The target is a DUF3969 family protein from Pseudomonadota: MTRLNYSISDKQTSKFISLLTLGVLTALDKNLISIDEAEGFVFKPYLAKFLEQIDSDEKLIEIINLGCELEDVECLIPEQLQASIEELIQKTITVISQNEDFDRLIDKEINIVDD

The starting nanobody, numbered sequentially along its chain: QVQLVESGGGLVQAGGSLRLSCAASGFHNFLNHMAWFRRAPGKEREFVAYIYGYGGSTEYTDSVKGRFTISRDHAKNTVSLQMNSLRPEDTAVYYCAKLIPQTTNPYIYWGQGTRVTVSA

Folding the sequences together gives this model.
Amino acid sequence: MTRLNYSISDKQTSKFISLLTLGVLTALDKNLISIDEAEGFVFKPYLAKFLEQIDSDEKLIEIINLGCELEDVECLIPEQLQASIEELIQKTITVISQNEDFDRLIDKEINIVDD
Amino acid sequence: QVQLVESGGGLVQAGGSLRLSCAASGFHNFLNHMAWFRRAPGKEREFVAYIYGYGGSTEYTDSVKGRFTISRDHAKNTVSLQMNSLRPEDTAVYYCAKLIPQTTNPYIYWGQGTRVTVSA
Repeated sequence: MTRLNYSISDKQTSKFISLLTLGVLTALDKNLISIDEAEGFVFKPYLAKFLEQIDSDEKLIEIINLGCELEDVECLIPEQLQASIEELIQKTITVISQNEDFDRLIDKEINIVDD
Repeated sequence: QVQLVESGGGLVQAGGSLRLSCAASGFHNFLNHMAWFRRAPGKEREFVAYIYGYGGSTEYTDSVKGRFTISRDHAKNTVSLQMNSLRPEDTAVYYCAKLIPQTTNPYIYWGQGTRVTVSA
């Protein structure tokens, strides 16, 4: 089985995760994935804890934590789900726009690994 | 359905301690965004303590900082409030709450409350 590995430094993590988060939220908004799939990609409490440990962007950490609540929004207050997704998209756009420096990845930071 | 059941209230003398417990169920991420509020006679509910995030970030109202500690136990599905150095002004009904964060006004589910009385 072939795996794709990204090696993301702590300095690049905030921007990398913010871009991934926007993509996942957009796919969720367009009904291309489920909330369960979104949790599999980015809305993991473990990811929020890791971002705290590396002193990442507090606004991004808030977005990840709020995204982890989307399953409960769907279950308990479903009339608010679409608005919640749209707000998270807007918050994520704001985080990305305020992060002026984006160091591009280089080839050695992206690896293909066979099992 | 969301269910929050508080216990551990009672009568205690000033300077004493109590530990409140909240058994929580009925939501998927149910130990995230958990809080304690209190209502003194004739007053509105006021914020006391809040725990959120997987790392367990906490916030407290100023009047209880250094005396109260909120914690959670994922294995037991409980949230606790350790209250030390209690004062008569801490007398209130204490409510466990689950917050579902939204834009500006989170949805809040409340327990029935547990009474704490602090005598001089």

All structures and effects on binding described here are computed predictions, not laboratory measurements.

The first trial pairs His28Phe in the binder's CDR1 loop with Tyr109Phe in CDR3. The starting design cannot be placed reliably on the target, so neither old residue has contacts to report. The short version for this pair: likely no change in binding. The variant's position is just as uncertain, which says little about either site, and the starting sequence remains the working design.

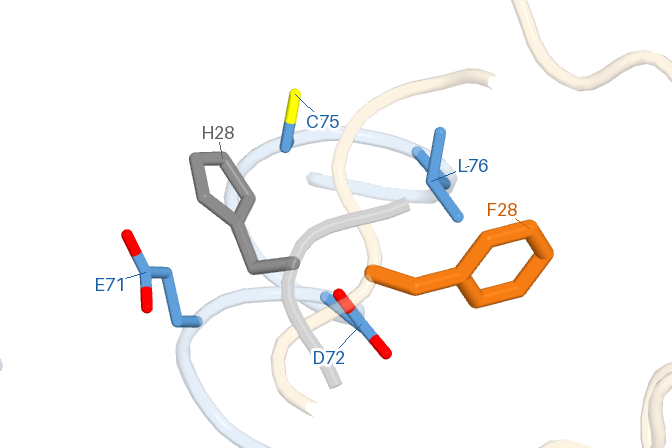
His28Phe near target Glu71, Asp72, Cys75 and Leu76, with the old side chain gray, the new one orange and target residues blue. Only one of the repeated predictions is pictured each time, with dashes for its possible hydrogen bonds; the discussion ignores those that don't recur across predictions.

Asn32Leu replaces a polar CDR1 residue, whose contacts are also unknown, with a hydrophobic one of similar size. The binder bearing it is predicted to engage the target more tightly than the working design does. It now adopts a well-defined pose, with Leu32 against target Cys68 and Glu69. Leucine probably suits the cysteine and the carbon stem of the glutamate better than an amide does. The mutation is kept.

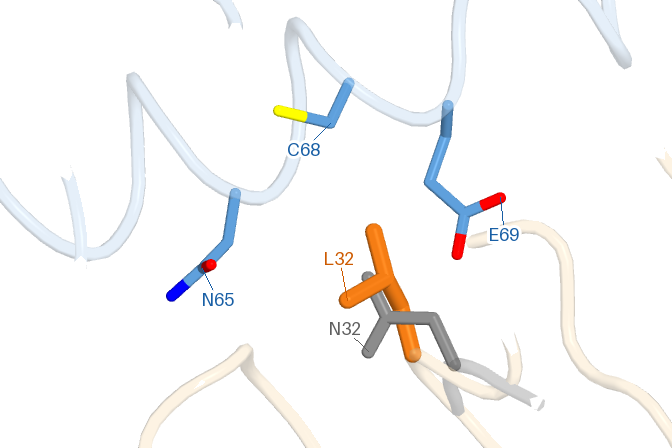
Asn32Leu beside target Asn65, Cys68 and Glu69.

Next comes Pro101Gly in CDR3, where the proline rests on target Leu66. The predicted call: greatly enhanced binding. Gly101 only grazes the target, but binder His33 gains contact with target Asn65 and Leu66, and binder Ile100 with target Asp72, while binder Leu32 leaves target Cys68. Removing the rigid ring probably lets the loops settle more comfortably. Gly101 joins the working design.

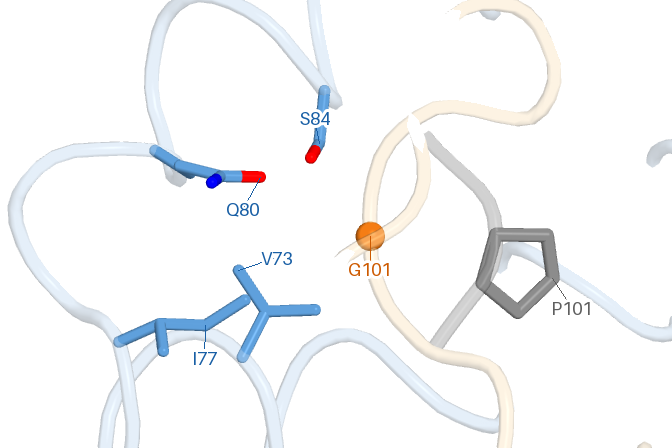
Pro101Gly, with the old binder laid onto the new pose, near target Val73, Ile77, Gln80 and Ser84.

Met34Val in CDR1 arrives with Gly55Ile in CDR2. Met34 has no consistent target contact, while Gly55 hydrogen-bonds through its backbone to target Glu52. In short: likely better binding. Val34 likewise finds no steady partner, and Ile55 lies against target Glu52. Elsewhere, binder Phe27, His33 and Tyr109 pick up target Asp72, Glu62 and Leu76 respectively, while binder Ile100 loses target Asp72 and Val73. The isoleucine's added surface may help, but so might an indirect effect of the valine. Both are carried forward.

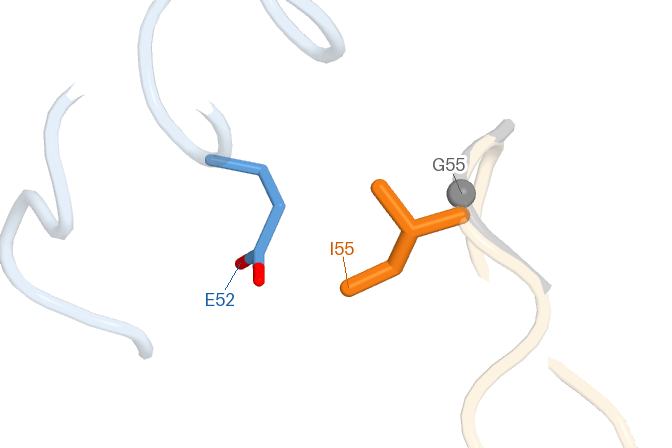
Gly55Ile next to target Glu52.

Gln102Met and Thr103Lys change neighbors in CDR3. Gln102 touches target Ala83 and Glu87, while Thr103 contacts target Leu66 and Lys91 and hydrogen-bonds to Glu87 and Lys91. This binder is expected to hold the target far less tightly than the working design does. Met102 merely brushes target Leu66, and Lys103 loses the threonine's hydrogen bonds while placing a positive charge near target Lys91. Lost bonds and repulsion are plausible causes, though the two mutations' effects cannot be separated. Neither is kept.

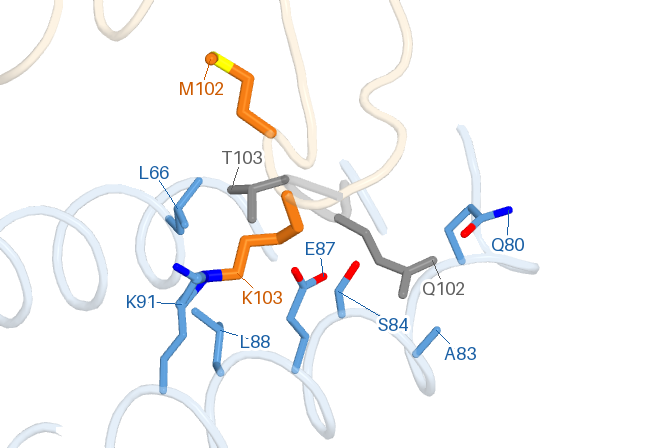
Thr103Lys and Gln102Met among target residues including Leu66, Ala83, Glu87 and Lys91.

Another trial combines Thr103Asn, at that same hydrogen-bonding position, with Tyr54Leu in CDR2. Tyr54 spreads over target Pro45, Ala48, Lys49 and Cys68 and makes a backbone hydrogen bond to target Asn65. The prediction: sharply reduced binding. Leu54 reaches only target Pro45 and Ala48, and Asn103 makes just glancing contacts. Leucine seems too small to replace the ring, and asparagine, although polar, may lack the threonine's geometry. Either could account for the drop, and both are discarded.

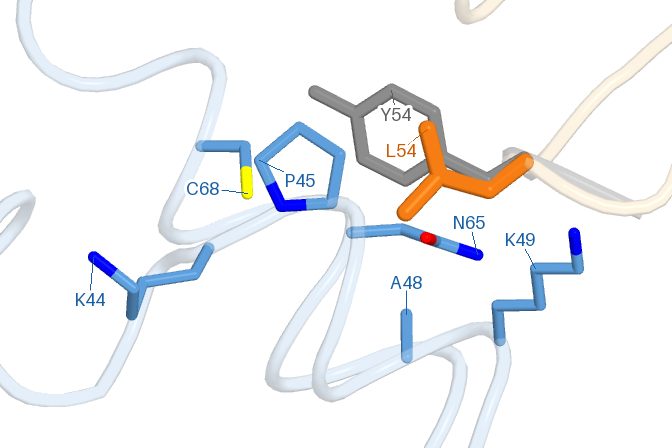
Tyr54Leu with target residues including Pro45, Ala48, Lys49, Asn65 and Cys68.

Ile100Met puts a longer, more flexible side chain where CDR3 meets target Leu76 and Ile77. The short version: likely no change in binding. Met100 keeps both contacts and adds target Asp72 and Val73, while binder Tyr109 loses its contact with target Leu76. This patch appears to accept either hydrophobic residue, with no net benefit from the extra reach. Ile100 stays.

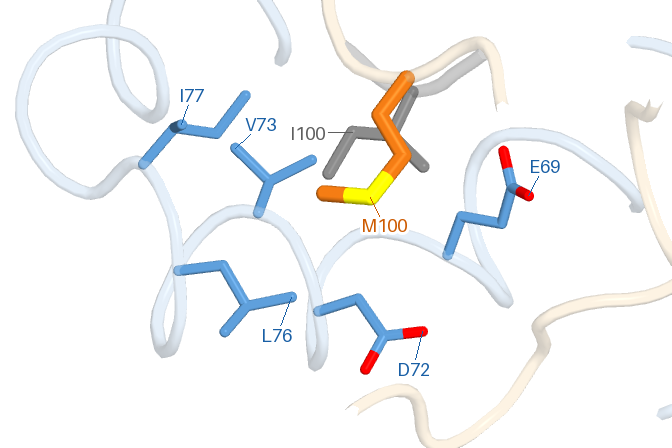
Ile100Met near target Glu69, Asp72, Val73, Leu76 and Ile77.

His28Arg alters a CDR1 residue that sits against target Glu71 and Asp72, hydrogen-bonding to Asp72 through both side chain and backbone. The binder bearing it is modelled to engage the target about as tightly as the working design does. Arg28 keeps the backbone bond and forms a salt bridge with target Glu71, but gives up the side-chain bond to Asp72. Binder Tyr109 again slips off target Leu76. It looks like an even trade of polar interactions, and His28 is retained.

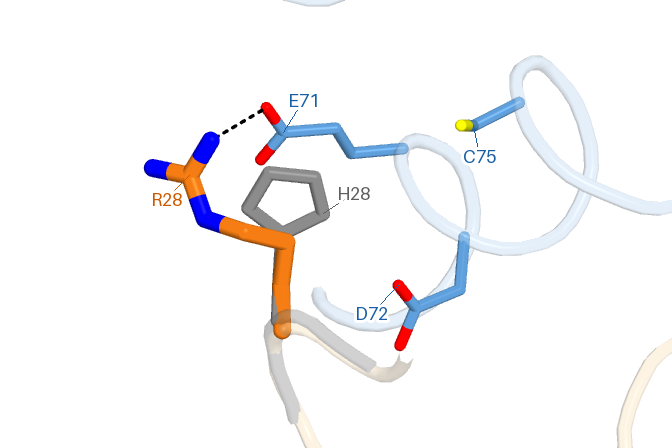
His28Arg beside target Glu71, Asp72 and Cys75.

Leu32His brings a polar ring to the spot where the leucine leans on target Glu69. The predicted call: much weaker binding. His32 still touches that glutamate, but its neighbor His33 loses packing against target Glu62 and Asn65. The ring may fit poorly enough to unsettle the adjacent residue. The working design keeps Leu32.

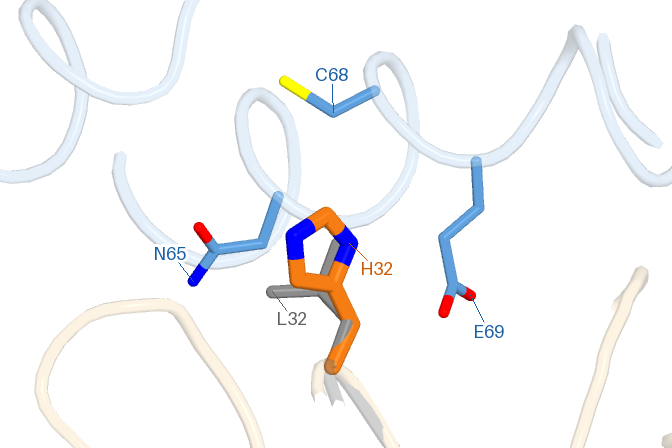
Leu32His with target Asn65, Cys68 and Glu69.

Phe27Ser and Tyr52Asp replace two aromatic residues: Phe27 in CDR1 covers target Asp72 and Leu76, and Tyr52 in CDR2 lies against target Glu62. In brief: likely far worse binding. The variant has no dependable pose, so its contacts cannot be read. Serine presumably gives up hydrophobic coverage, and aspartate could repel target Glu62, but the share of each is unknown. Both are dropped.

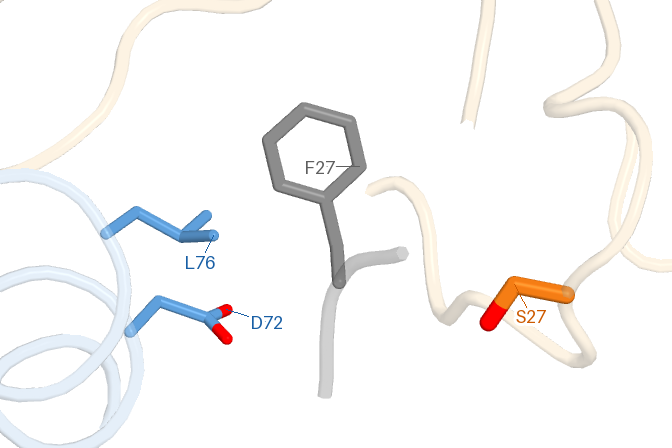
Phe27Ser, with the variant laid onto the earlier design's pose, near target Asp72 and Leu76.

Phe27Asp changes the same ring over target Asp72 and Leu76, this time alongside Tyr107Val in CDR3, where the tyrosine contacts target Ile77. This binder is predicted to engage the target far less tightly than the working design does. Again no reliable placement emerges. An acid beside target Asp72 is probably unwelcome, and valine may fall short of target Ile77, though neither idea is tested alone. The working design is unchanged.

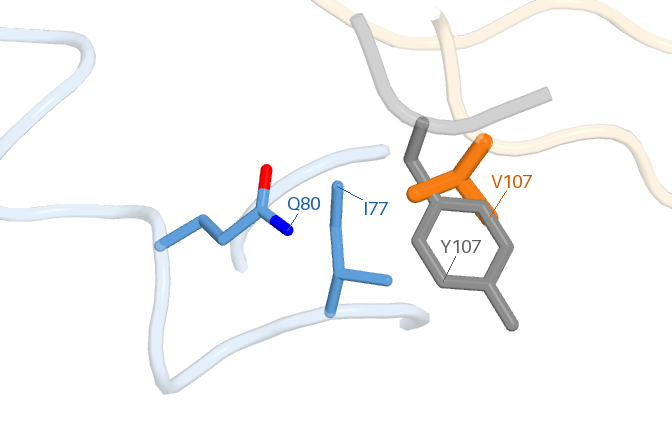
Tyr107Val near target Ile77 and Gln80.

Gly53Asn adds a side chain at a CDR2 position that only skims target Asn65. The computed call: reduced binding. Asn53 makes no more contact than the glycine did, and binder Tyr54 loses its backbone hydrogen bond to target Asn65. Glycine may allow a loop shape that other residues adopt less easily, and it stays.

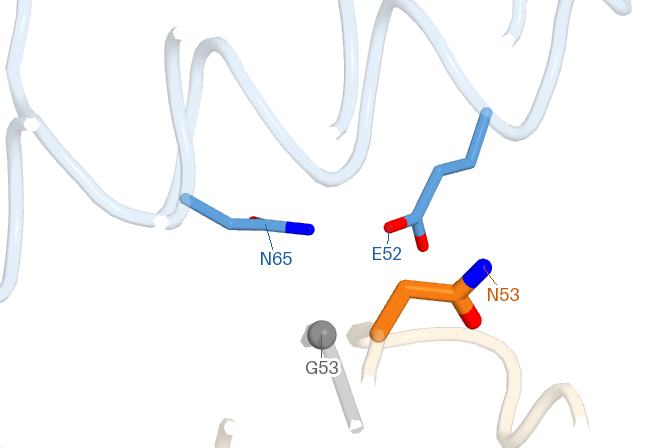
Gly53Asn with target Glu52 and Asn65.

Tyr109Leu swaps the CDR3 ring resting on target Leu76 for a shorter, branched side chain. The short version: likely worse binding. Leu109 hardly reaches that target leucine, although binder Ile100 gains contact with target Val73. The contacts do not fully explain this, since the Ile100Met and His28Arg variants lose the same packing at no apparent cost. The ring may also support the loop itself. Tyr109 is kept.

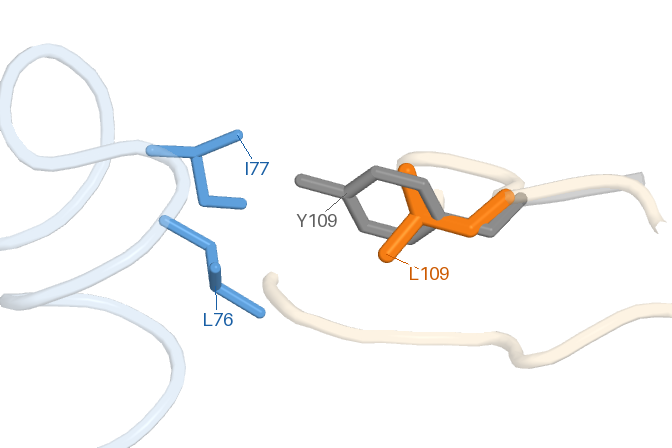
Tyr109Leu beside target Leu76 and Ile77.

Gln102Phe and Tyr107Leu both fall in CDR3, where the glutamine meets target Ala83 and Glu87 and the tyrosine meets target Ile77. The binder bearing them is expected to grip the target much less tightly than the working design does. Phe102 nestles among target Leu66, Leu70, Val73, Ser84 and Leu88, and Leu107 still touches target Ile77. However, binder Phe27 loses packing with target Asp72, and binder His33 with target Glu62 and Leu66. The new CDR3 arrangement may come at CDR1's expense, though neither mutation can be singled out. Both are left behind.

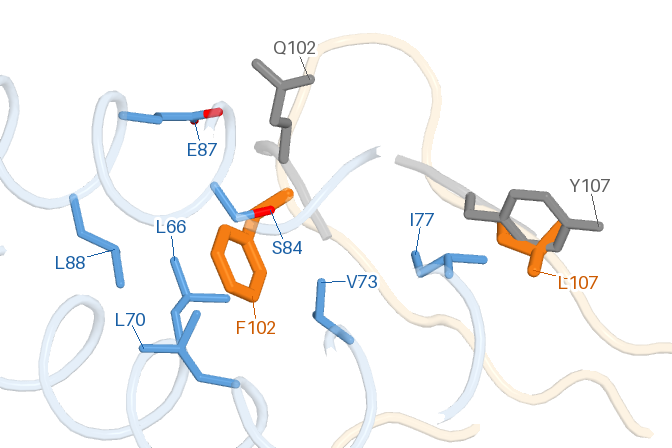
Gln102Phe and Tyr107Leu among target residues including Leu66, Leu70, Val73, Ile77 and Leu88.

Gly53Leu tries a hydrophobic side chain in place of the glycine that brushes target Asn65. The prediction: weaker binding. Leu53 contacts target Ile61, Glu62 and Asn65, and binder Tyr54 also gains packing against Asn65, so the contacts alone do not explain the loss. Together with Gly53Asn, this suggests that the position needs glycine's small size or backbone freedom. Gly53 remains.

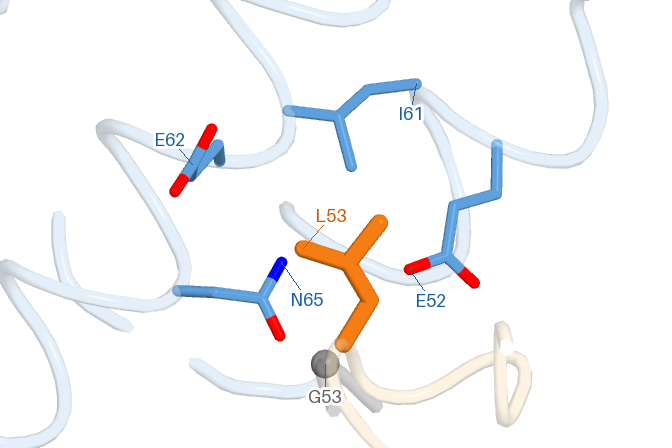
Gly53Leu near target Glu52, Ile61, Glu62 and Asn65.

Leu32Tyr places a large aromatic residue where the leucine touches target Glu69. In short: likely worse binding. Tyr32 reaches both target Cys68 and Glu69, but binder Tyr54 loses packing with target Cys68, and binder His33 with target Glu62. As with histidine, a ring here seems to disturb nearby contacts, though the predicted penalty is smaller. Leu32 stays.

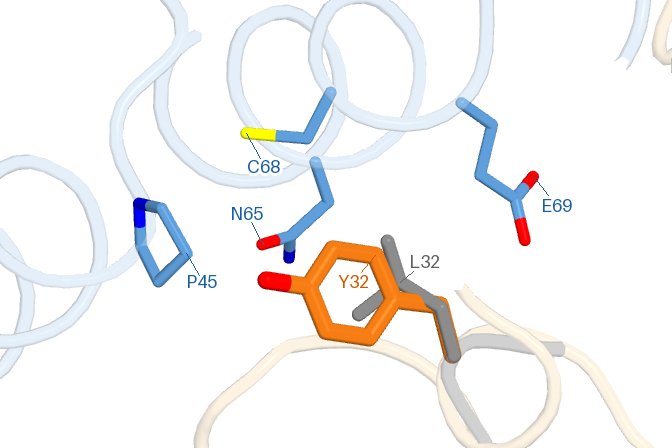
Leu32Tyr with target Pro45, Asn65, Cys68 and Glu69.

His33Tyr changes a CDR1 residue that lies against target Glu62, Asn65, Leu66 and Glu69 and hydrogen-bonds to both glutamates. The binder bearing it is predicted to engage the target less tightly than the working design does. Tyr33 still touches target Asn65, Leu66 and Glu69 but makes neither hydrogen bond, and binder Phe27 loses target Asp72. Histidine's two ring nitrogens probably bridge the acids in a way that tyrosine cannot. The mutation is not kept.

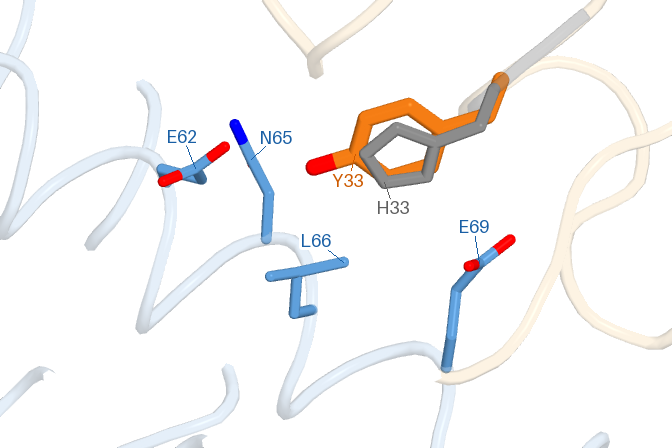
His33Tyr beside target Glu62, Asn65, Leu66 and Glu69.

The best design overall carries Asn32Leu, Met34Val, Gly55Ile and Pro101Gly, and is predicted to bind far better than the start: QVQLVESGGGLVQAGGSLRLSCAASGFHNFLLHVAWFRRAPGKEREFVAYIYGYIGSTEYTDSVKGRFTISRDHAKNTVSLQMNSLRPEDTAVYYCAKLIGQTTNPYIYWGQGTRVTVSA

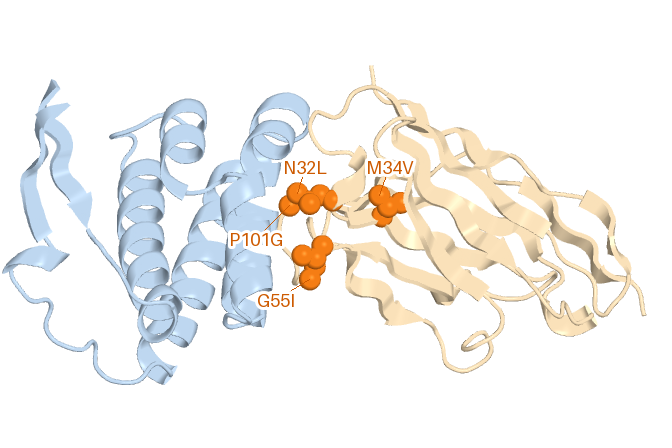
The whole final complex, with the target pale blue, the binder pale orange and the side chains that differ from the start as orange spheres.

On this largely helical, acid-rich site, the predictions favor well-placed hydrogen bonds surrounded by hydrophobic packing. In CDR1, that means His33 between target Glu62 and Glu69, leucine at position 32, histidine or arginine at 28 facing target Glu71 and Asp72, and Phe27 over target Asp72 and Leu76. Binder Asn29 bonds to target Cys68 and Asp72, although no trial varies it.

In CDR2, the favored design has Gly53 between Tyr52 and Tyr54, with Ile55 against target Glu52. In CDR3, it has glycine at 101, Gln102 and Thr103 at target Glu87, and isoleucine or methionine at 100 joining Tyr107 and Tyr109 around target Leu76 and Ile77. Binder Lys98 forms a salt bridge with target Glu69 and binder Thr104 hydrogen-bonds to target Glu87, both untested. The support for binder positions 27, 34, 52, 54, 55, 102, 103 and 107 comes only from paired mutations, so it is less certain.

The predictions disfavor proline at binder position 101, rings at 32, tyrosine at 33, an added side chain at 53 and variants that shrink the interface aromatics. They also suggest avoiding acids near the target's acids and lysine near its Lys91. Above all, they favor side chains that leave their neighbors' interactions intact, since extra contacts at one position do not reliably improve predicted binding.